# Reading an antibody interface with a Deinococcus DUF402 protein

The target is a DUF402 domain-containing protein from Deinococcus: MHPIKVSLHDTWLNLHTEPKGVRPVDRYQRTGFGLYVARPFQNHPRIRYWEAHLIPELGLQVNVFHYHPDCKASHDYYLDVMRIEQKGHQWCTEDYYLDLLVYQGSHARILDTDEYLHAVQDGTLSAENAEFALMTAHKTLNNLGAFGYDMDAWLASEGIELFWKPEAVTSR

The starting antibody Fv, numbered sequentially along each chain, is: VH: QVQLQQSGAELVRPGASVTLSCKASGYSSTLNNIHWVKQTPVHGLEWIGTIHLDDGDSAYNQKFKGKAILTAGKSSSTAYMELRSLTSEDSAVYYCTGSIGSTYYWGQGTLVTVSA VL: DVVMTQTPLSLPVSLGDQASISCRSSQSVVNILGVSVLHWYLQKPGQSPNLLIYKVSDRASGVPDRFSGSGSGTDFTLKISRVEAEDLGVYFCSQARTSTITFGGGTKLEIK

Co-folded model of the target and the binder:
């Protein structure tokens, strides 16, 4: 069982700090709904590049991964359930174990419910944060279902339009 | 290649204002964070402030609030710094700098000379 | 504000010597996740500064392995194992733990 994963985004220095180290960032961009981040993954066997939107109002980080040429993703979006707090140019995230895989226009699945339950049982997640995480994951899944798992349509109904780099740009 | 191109040297009188520019050129659509730095022989390098090119969000070293005003032209990928109410203490080389990943880009510097 | 103090202010060397430059901060430069946000720059004569070392010990792209950084907390060191003519210039440390960036006063590396 791992502790709550905390990360820090410094949008002026272009540094993403996570428990395993500090990662230089190619681009941060503030949006009307949160923060966009883009950077390569180094030494990952399958993923070469990462983009994400941090969306505090929804309690979500929406990830798109770009894979090495001989690897392929089975999903379109990966959603982390988390609290996201901004203090000036710094953004802090706390990952509460539950994730969603989204297969655009088809279905979605909640992941890591067992890790979530262990964190609740051993006190790693407070009752307040456990409630937040569970409610966020279910609200997200319900909203995806209501929009036929078209995540872009659901987010547009919330006034959120995500942008992503083209595959050709990230493969350079 | 991404480059930061700064405006030319300035010779100005005390009490005047001057605006310096820093243009991100090349394949530079990713570069967004621009820092301004003052260099003098006496004080070395001093951070003035930071601006994001895409939305103009900025912050300042408290020492330079009221002296420097940072703005951005998003469509031109250009950062601007206005130095106001110039005195001889404002004579310096001024740099802009930014980063993409672990690569840091520095402009060539702009010499400002304040002389009566 | 975090004050960065460099010593020495001037470091005369012969080519091939080892050189060592100290940078001390008035406060810890460690961020909330335990990482020291300390960088080293070299400004060669007539040029703008260039990044040498970021995050205490990581060399920037193209920087030779004769440059190494170390330290923790408030005390940091840049070492050059064998000084070459192209290494001459002024070295600065900097910190950026919070939103305020501060630089050391500089160390001029020069020929005896």
């Amino acid at each position: 069982m791992h502790p709550i994963k905390v990360s820090l985004h410094d949008t002026w220095l272009n540094l993403h700090t996570e428990p395993k180290g500090v990662r230089p960032v190619d681009r941060y961009q503030r949006t009307g709904f949160g923060l966009y981040v883009a950077r390569p993954f180094q030494n990952h066997p399958r993923i070469r590049y990462w983009e994400a939107h941090l969306i505090p109002e929804l309690g979500l980080q929406v990830n798109v991964f770009h894979y090495h040429p001989d690897c392929k993703a089975s999903h379109d979006y990966y959603l982390d359930v988390m609290r996201i707090e901004q203090k000036g140019h710094q953004w802090c995230t706390e990952d509460y174990y539950l994730d969603l895989l989204v297969y655009q226009g088809s279905h979605a699945r909640i992941l890591d419910t067992d890790e979530y339950l262990h964190a609740v049982q051993d006190g790693t997640l407070s009752a307040e944060n456990a409630e937040f995480a569970l409610m966020t994951a279910h609200k997200t899944l319900n909203n995806l279902g209501a929009f036929g798992y078209d995540m872009d349509a659901w987010l547009a109904s919330e006034g959120i339009e995500l942008f992503w780099k083209p595959e050709a740009v990230t493969s350079r | 290649q991404v480059q930061l191109q700064q405006s030319g040297a300035e010779l100005v009188r005390p009490g005047a204002s001057v605006t310096l520019s820093c243009k991100a050129s090349g394949y530079s659509s990713t570069l967004n964070n621009i820092h301004w730095v003052k260099q003098t022989p006496v004080h070395g390098l001093e951070w003035i402030g930071t601006i994001h090119l895409d939305d103009g969000d900025s912050a300042y070293n408290q020492k330079f609030k009221g002296k420097a005003i940072l703005t951005a032209g998003k469509s031109s990928s250009t950062a601007y710094m206005e130095l106001r109410s110039l005195t001889s203490e404002d004579s310096a080389v001024y740099y802009c700098t930014g980063s993409i990943g672990s690569t840091y880009y520095w402009g060539q510097g702009t010499l400002v000379t304040v002389s009566a | 504000d975090v004050v960065m103090t460099q010593t020495p202010l001037s470091l005369p060397v012969s080519l091939g010597d080892q050189a060592s430059i100290s940078c001390r901060s008035s406060q810890s430069v460690v961020n909330i996740l335990g990482v020291s946000v300390l960088h080293w720059y070299l400004q060669k004569p007539g040029q703008s500064p260039n990044l040498l070392i970021y995050k205490v010990s990581d060399r920037a792209s193209g920087v030779p392995d004769r440059f190494s950084g170390s330290g923790s907390g408030t005390d940091f060191t840049l070492k050059i194992s064998r000084v070459e003519a192209e290494d001459l210039g002024v070295y600065f440390c900097s910190q950026a733990r919070t939103s305020t960036i501060t630089f050391g006063g500089g160390t001029k590396l020069e020929i005896k």

All structures and binding effects here are computed, and none are measured.

## Design 1

What happens when heavy-chain Y27E, L31W and H52M join light-chain S99L?

Result: Predicted binding is far weaker than for the start, our current lead. In the lead, heavy-chain His52 hydrogen-bonds to the target's Thr11 backbone and, like light-chain Ser99, touches target Trp12. Methionine cannot keep that bond, but the variant has no reliable placement, so the cause stays open.

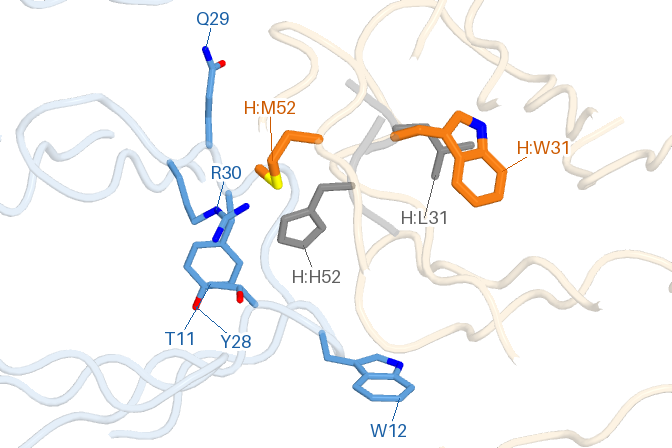
Heavy-chain H52M and L31W with target Thr11, Trp12 and Arg30; old side chains are gray, new ones orange and target residues blue. Only one of the repeated predictions is pictured each time, with dashes for its possible hydrogen bonds; the description keeps to bonds found in a majority of the models.

## Design 2

How do heavy-chain D57W, A59V and G101K fare alongside light-chain N31W?

Result: The design is far inferior by the score, and its position on the target is uncertain. The tryptophans replace polar contacts: heavy-chain Asp57's salt bridge to target Arg30 and light-chain Asn31's hydrogen bond to target Thr17. Either loss could contribute.

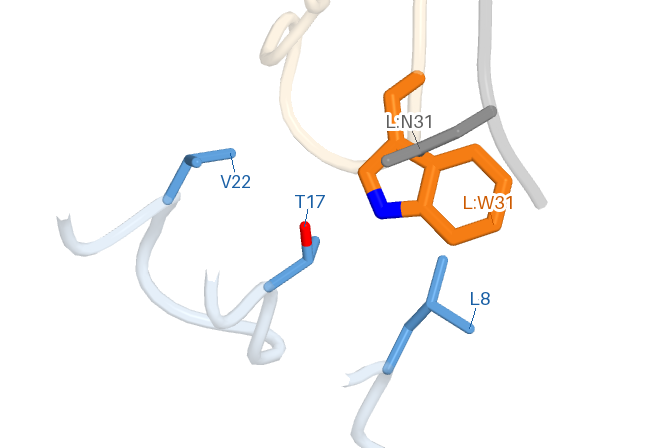
Light-chain N31W, overlaid on the earlier pose, with target Leu8, Thr17 and Val22.

## Design 3

What does light-chain A96N do in CDR-L3?

Result: It is predicted to be deleterious. Asparagine keeps alanine's contact with target Leu13 and adds a hydrogen bond to target Asp10, but heavy-chain Thr30 loses touch with target Asp26 and Arg27. A polar amide may be a poor neighbor for leucine.

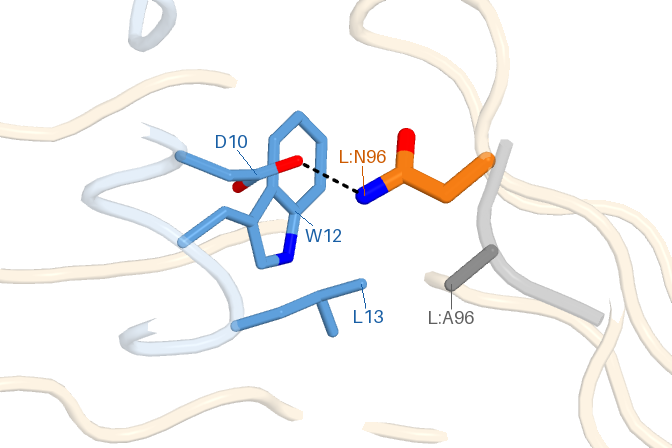
Light-chain A96N with target Asp10, Trp12 and Leu13.

## Design 4

What follows from heavy-chain N33F, H52L, D54Y and S99T, spanning that chain's CDRs?

Result: This is a much poorer predicted binder, with no dependable docking. In the lead, heavy-chain Asn33 hydrogen-bonds to target Asn14 and the Trp12 backbone, while heavy-chain Asp54 pairs with target Arg27. Trading such polar groups for hydrophobic bulk may explain the drop.

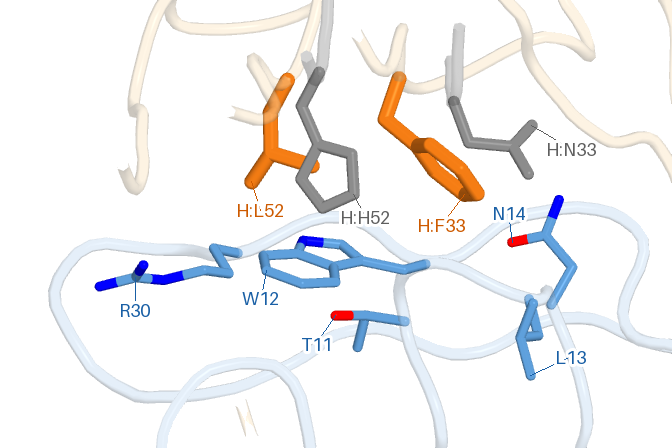
Heavy-chain N33F and H52L with target Thr11, Trp12 and Asn14.

## Design 5

What about heavy-chain N32P, N33Y, H52Y and S102T?

Result: By the model, it is far less likely to bind, and its placement is unresolved. The original heavy-chain Asn32, Asn33 and His52 all hydrogen-bond to target backbone, at Tyr28, Trp12 and Thr11 respectively. Changing them together hides which matters.

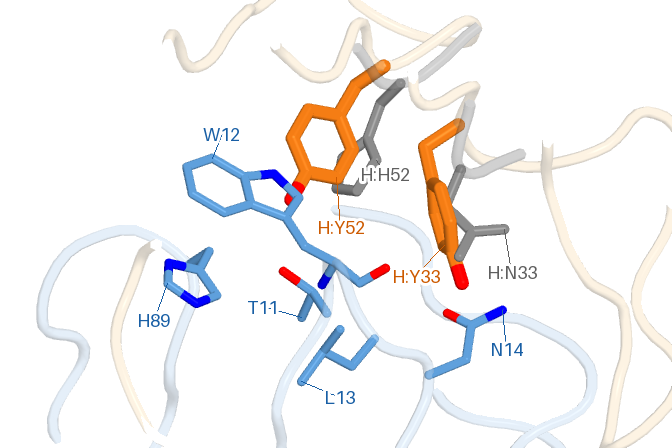
Heavy-chain N33Y and H52Y, overlaid on the earlier pose, with target Thr11, Trp12 and Asn14.

## Design 6

What does light-chain A96P do in CDR-L3?

Result: Predicted binding is stronger, and this becomes the current lead. Proline retains the contact with target Leu13. Heavy-chain Trp47 now meets target Trp12 as heavy-chain His52 leaves it, and light-chain Leu33 reaches target Leu8. Unlike asparagine, proline is nonpolar, which plausibly suits Leu13; it may also stiffen the loop.

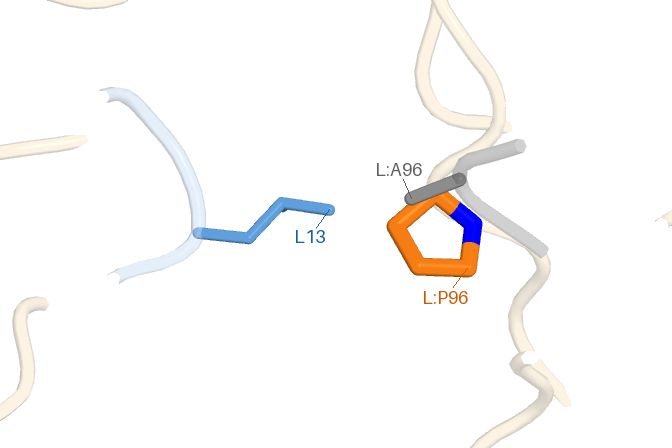
Light-chain A96P with target Leu13.

## Design 7

How do heavy-chain H52Y and G101K combine with light-chain R97L?

Result: The design is superior by the score, and all three mutations carry forward. Heavy-chain Tyr52 gives up histidine's bond to target Thr11, instead hydrogen-bonding to target Trp12 and lying against it and Arg30. Heavy-chain Lys101 trades glycine's backbone bonds for a salt bridge to target Asp26. Light-chain Leu97 gains a backbone hydrogen bond to target His89. Credit cannot be divided, and both heavy-chain mutations also appear in earlier, poorer combinations.

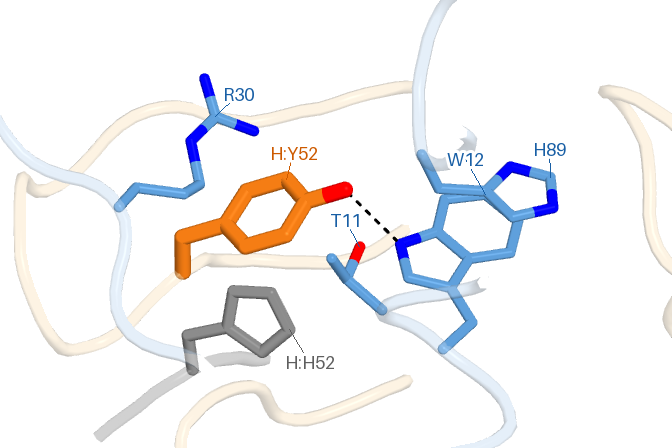
Heavy-chain H52Y with target Thr11, Trp12, Arg30 and His89.

## Design 8

What does heavy-chain N32P do alone in CDR-H1?

Result: It is predicted to be strongly deleterious, leaving no trustworthy binding geometry. Heavy-chain Asn32 hydrogen-bonds to the backbone of target Tyr28. Proline has no donor group and restricts the loop, either of which could explain the loss.

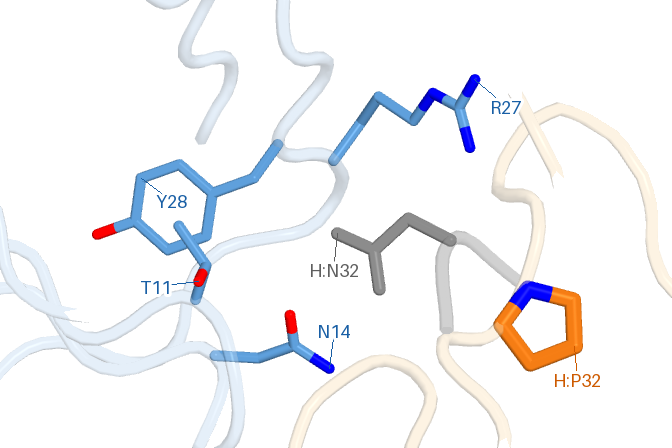
Heavy-chain N32P, overlaid on the earlier pose, with target Arg27 and Tyr28.

## Design 9

Where do heavy-chain N33Y and T103N with light-chain S99E take us?

Result: They give a poorer predicted binder. Heavy-chain Tyr33 swaps asparagine's bond to the target's Thr11 backbone for one to Trp12's, while the other mutated sites make little or no contact. Heavy-chain Asp54 loses its salt bridge to target Arg27, perhaps outweighing new hydrogen bonds elsewhere.

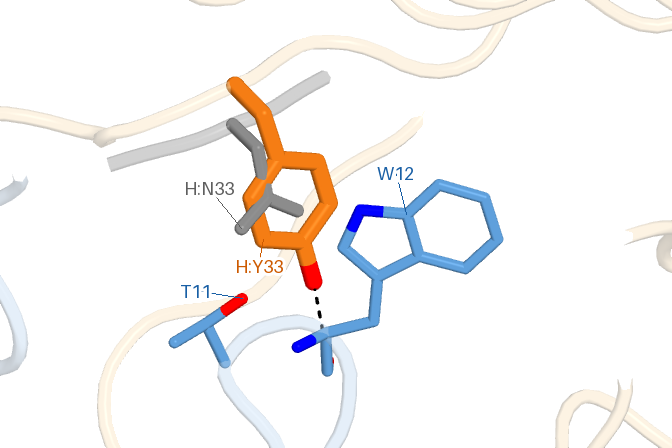
Heavy-chain N33Y with target Thr11 and Trp12.

## Design 10

What comes of heavy-chain N33Q, D54H and D55G plus light-chain I32V?

Result: Predicted binding is much weaker. The antibody shifts, and heavy-chain Gln33 only grazes the target. Heavy-chain His54 hydrogen-bonds to target Arg27, but the salt bridges from heavy-chain Asp54 and Asp55 to target Arg27 and Arg30 disappear. The shorter light-chain Val32 loses target Leu8 and Cys92. Both charge pairing and nonpolar fit appear to suffer.

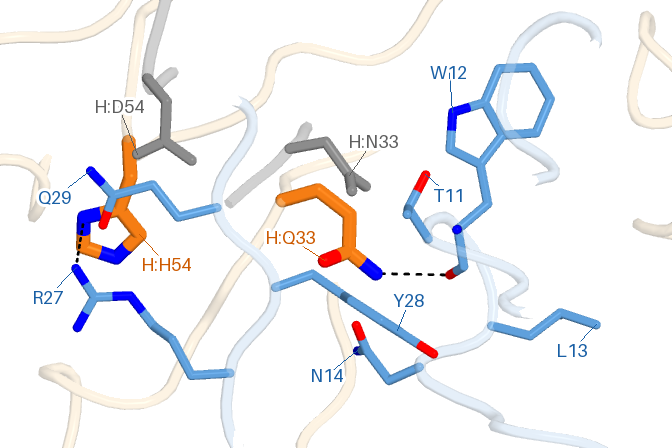
Heavy-chain D54H and N33Q with target Thr11, Trp12, Arg27 and Gln29.

## Design 11

How do heavy-chain S29F, N32P and N33Y perform with light-chain V37I?

Result: The combination is far inferior by the score. Heavy-chain positions 29 and 32 lose their hydrogen bonds to target Arg27 and Tyr28. Heavy-chain Tyr33 again engages target Trp12, and light-chain position 37 keeps target Leu13. Given design 8, proline is a likely contributor.

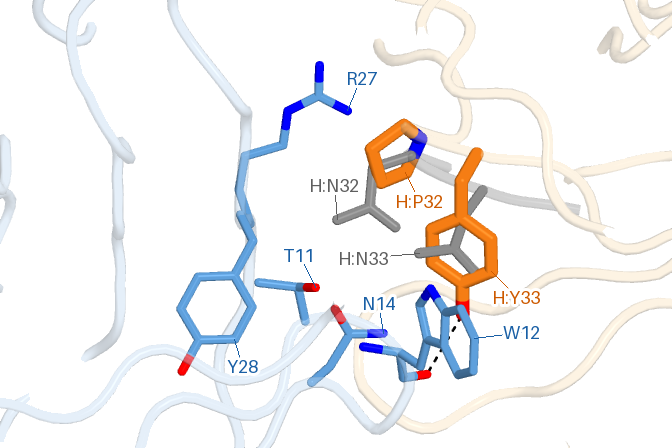
Heavy-chain N33Y and N32P with target Trp12, Arg27 and Tyr28.

## Design 12

What is the effect of heavy-chain S29Q in CDR-H1?

Result: It is predicted to be roughly neutral and is not kept. The backbone hydrogen bond to target Arg27 goes, and glutamine finds no lasting partner, suggesting that this bond is dispensable.

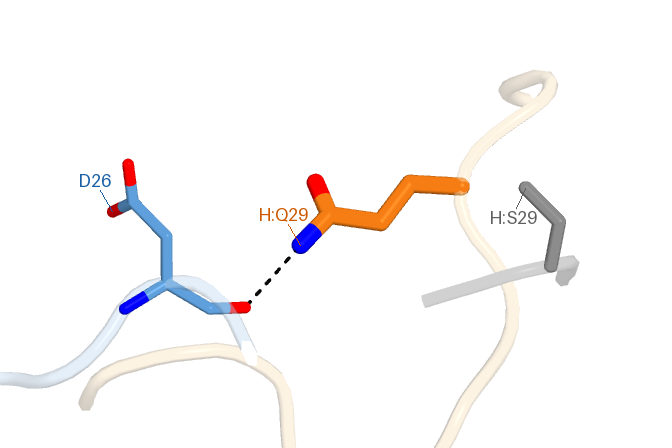
Heavy-chain S29Q with target Asp26.

## Design 13

What happens with heavy-chain L31F and S99K plus light-chain V37I and S99E?

Result: The design is more likely to bind, by the model, and becomes the current lead. Heavy-chain Lys99 replaces serine's bonds to target Asn14 by lying along target Leu13 and bonding to its backbone, a role suited to a long, amine-tipped side chain. Light-chain Ile37 also touches Leu13. Heavy-chain Phe31 and light-chain Glu99 make little or no contact. Heavy-chain Lys101 loses its salt bridge but gains a backbone bond to target Asn14. Better coverage of Leu13 may help, though no mutation is isolated.

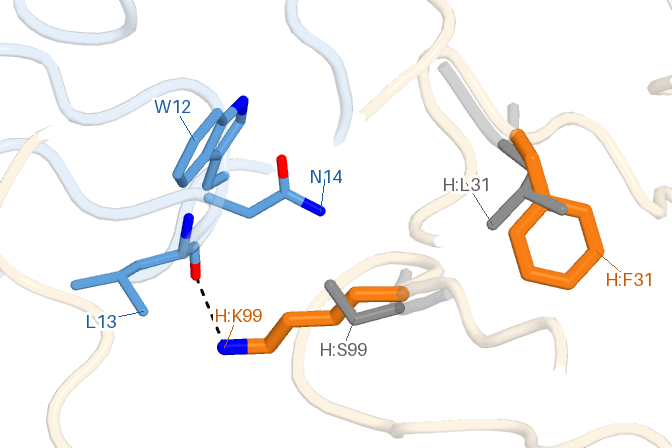
Heavy-chain S99K and L31F with target Trp12, Leu13 and Asn14.

## Design 14

How do heavy-chain N32P, D54E and K101G compare with the current lead?

Result: Predicted binding is weaker. Heavy-chain Pro32 again forfeits the bond to target Tyr28. Heavy-chain Glu54 keeps its charge but loses aspartate's bond to the target's Arg30 backbone, so length may matter. Heavy-chain Gly101 still bonds to target Asn14 but no longer touches Asp26.

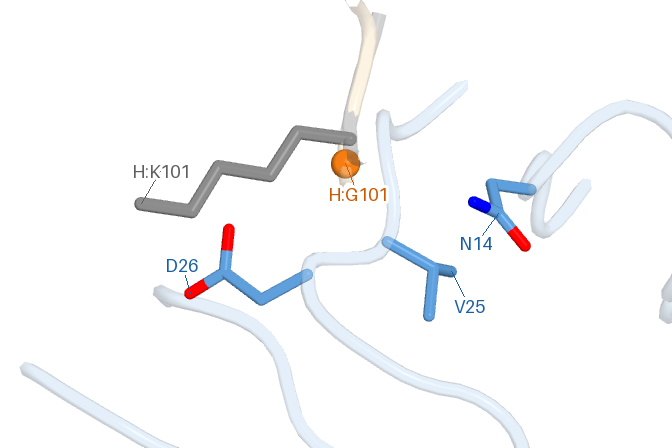
Heavy-chain K101G with target Asn14, Val25 and Asp26.

## Design 15

What do heavy-chain Y52F and D54Y do together with light-chain I32V and L97F?

Result: They yield a far poorer predicted binder that the model cannot place with confidence. In the lead, heavy-chain Tyr52 and Asp54 hydrogen-bond to target Trp12 and Arg30. Phenylalanine lacks the hydroxyl and tyrosine the charge, although the light-chain mutations, near target Leu8 and His89, could also contribute.

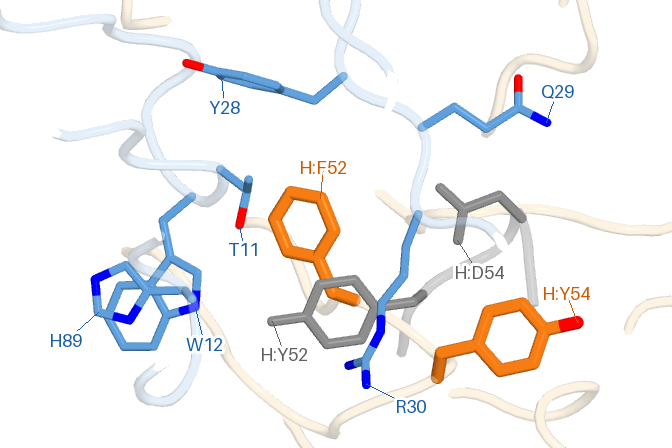
Heavy-chain Y52F and D54Y with target Trp12, Gln29 and Arg30.

## Design 16

What does heavy-chain S102T do in CDR-H3?

Result: Predicted binding is essentially unchanged, and the lead stays. Threonine rests against target Pro24, which serine only brushes, but the added contact brings no clear benefit.

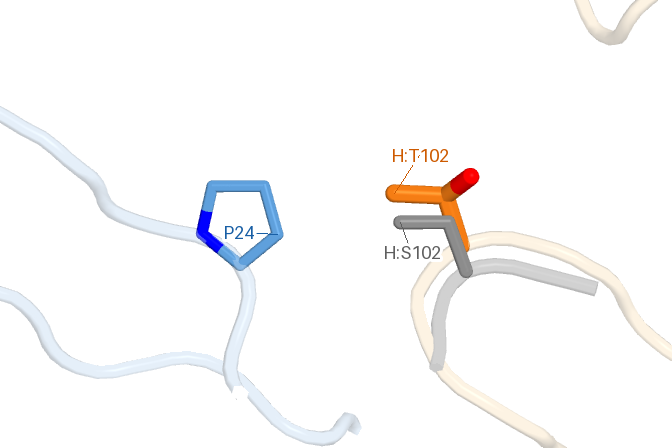
Heavy-chain S102T with target Pro24.

## What the predictions favor

Design 13 is the best overall, a far better predicted binder than the start, with a confidently modelled interface. It carries heavy-chain L31F, H52Y, S99K and G101K, and light-chain V37I, A96P, R97L and S99E.

Its sequence is: VH: QVQLQQSGAELVRPGASVTLSCKASGYSSTFNNIHWVKQTPVHGLEWIGTIYLDDGDSAYNQKFKGKAILTAGKSSSTAYMELRSLTSEDSAVYYCTGKIKSTYYWGQGTLVTVSA VL: DVVMTQTPLSLPVSLGDQASISCRSSQSVVNILGVSILHWYLQKPGQSPNLLIYKVSDRASGVPDRFSGSGSGTDFTLKISRVEAEDLGVYFCSQPLTETITFGGGTKLEIK

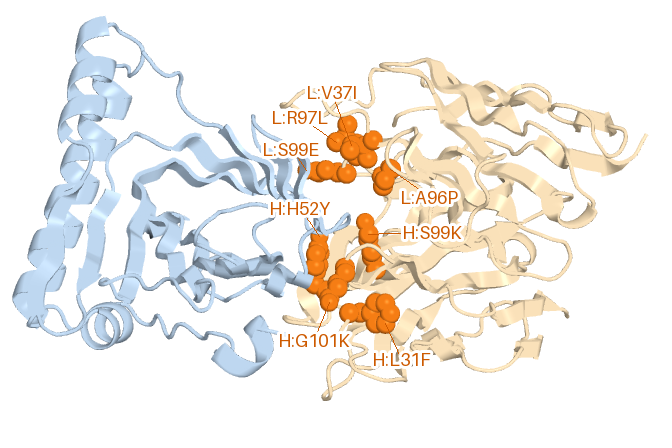
The final complex, with the target pale blue, the binder pale orange and side chains that differ from the start as orange spheres.

The predictions favor enclosing target Trp12 with heavy-chain His35, Trp47, Thr50 and Tyr52 and light-chain Ile101. Target Leu13 suits nonpolar surfaces: light-chain Pro96 and Ile37, and the stem of heavy-chain Lys99. Only Pro96's benefit is shown in isolation. Light-chain Ile32, Leu33 and Val35 supply further aliphatic contacts around target Val6, Leu8 and Val22.

On the polar side, the model favors heavy-chain aspartates at 54, 55 and 57 around target Arg30, and asparagines at 32 and 33 to bond with target backbone. Heavy-chain positions 29 and 102 tolerate the polar replacements tried.

The clearest things to avoid are proline at heavy-chain 32 and asparagine at light-chain 96. Replacing heavy-chain Asn33 or Asp54, or shortening light-chain Ile32, also accompanies weaker predicted binding every time, though always alongside other mutations.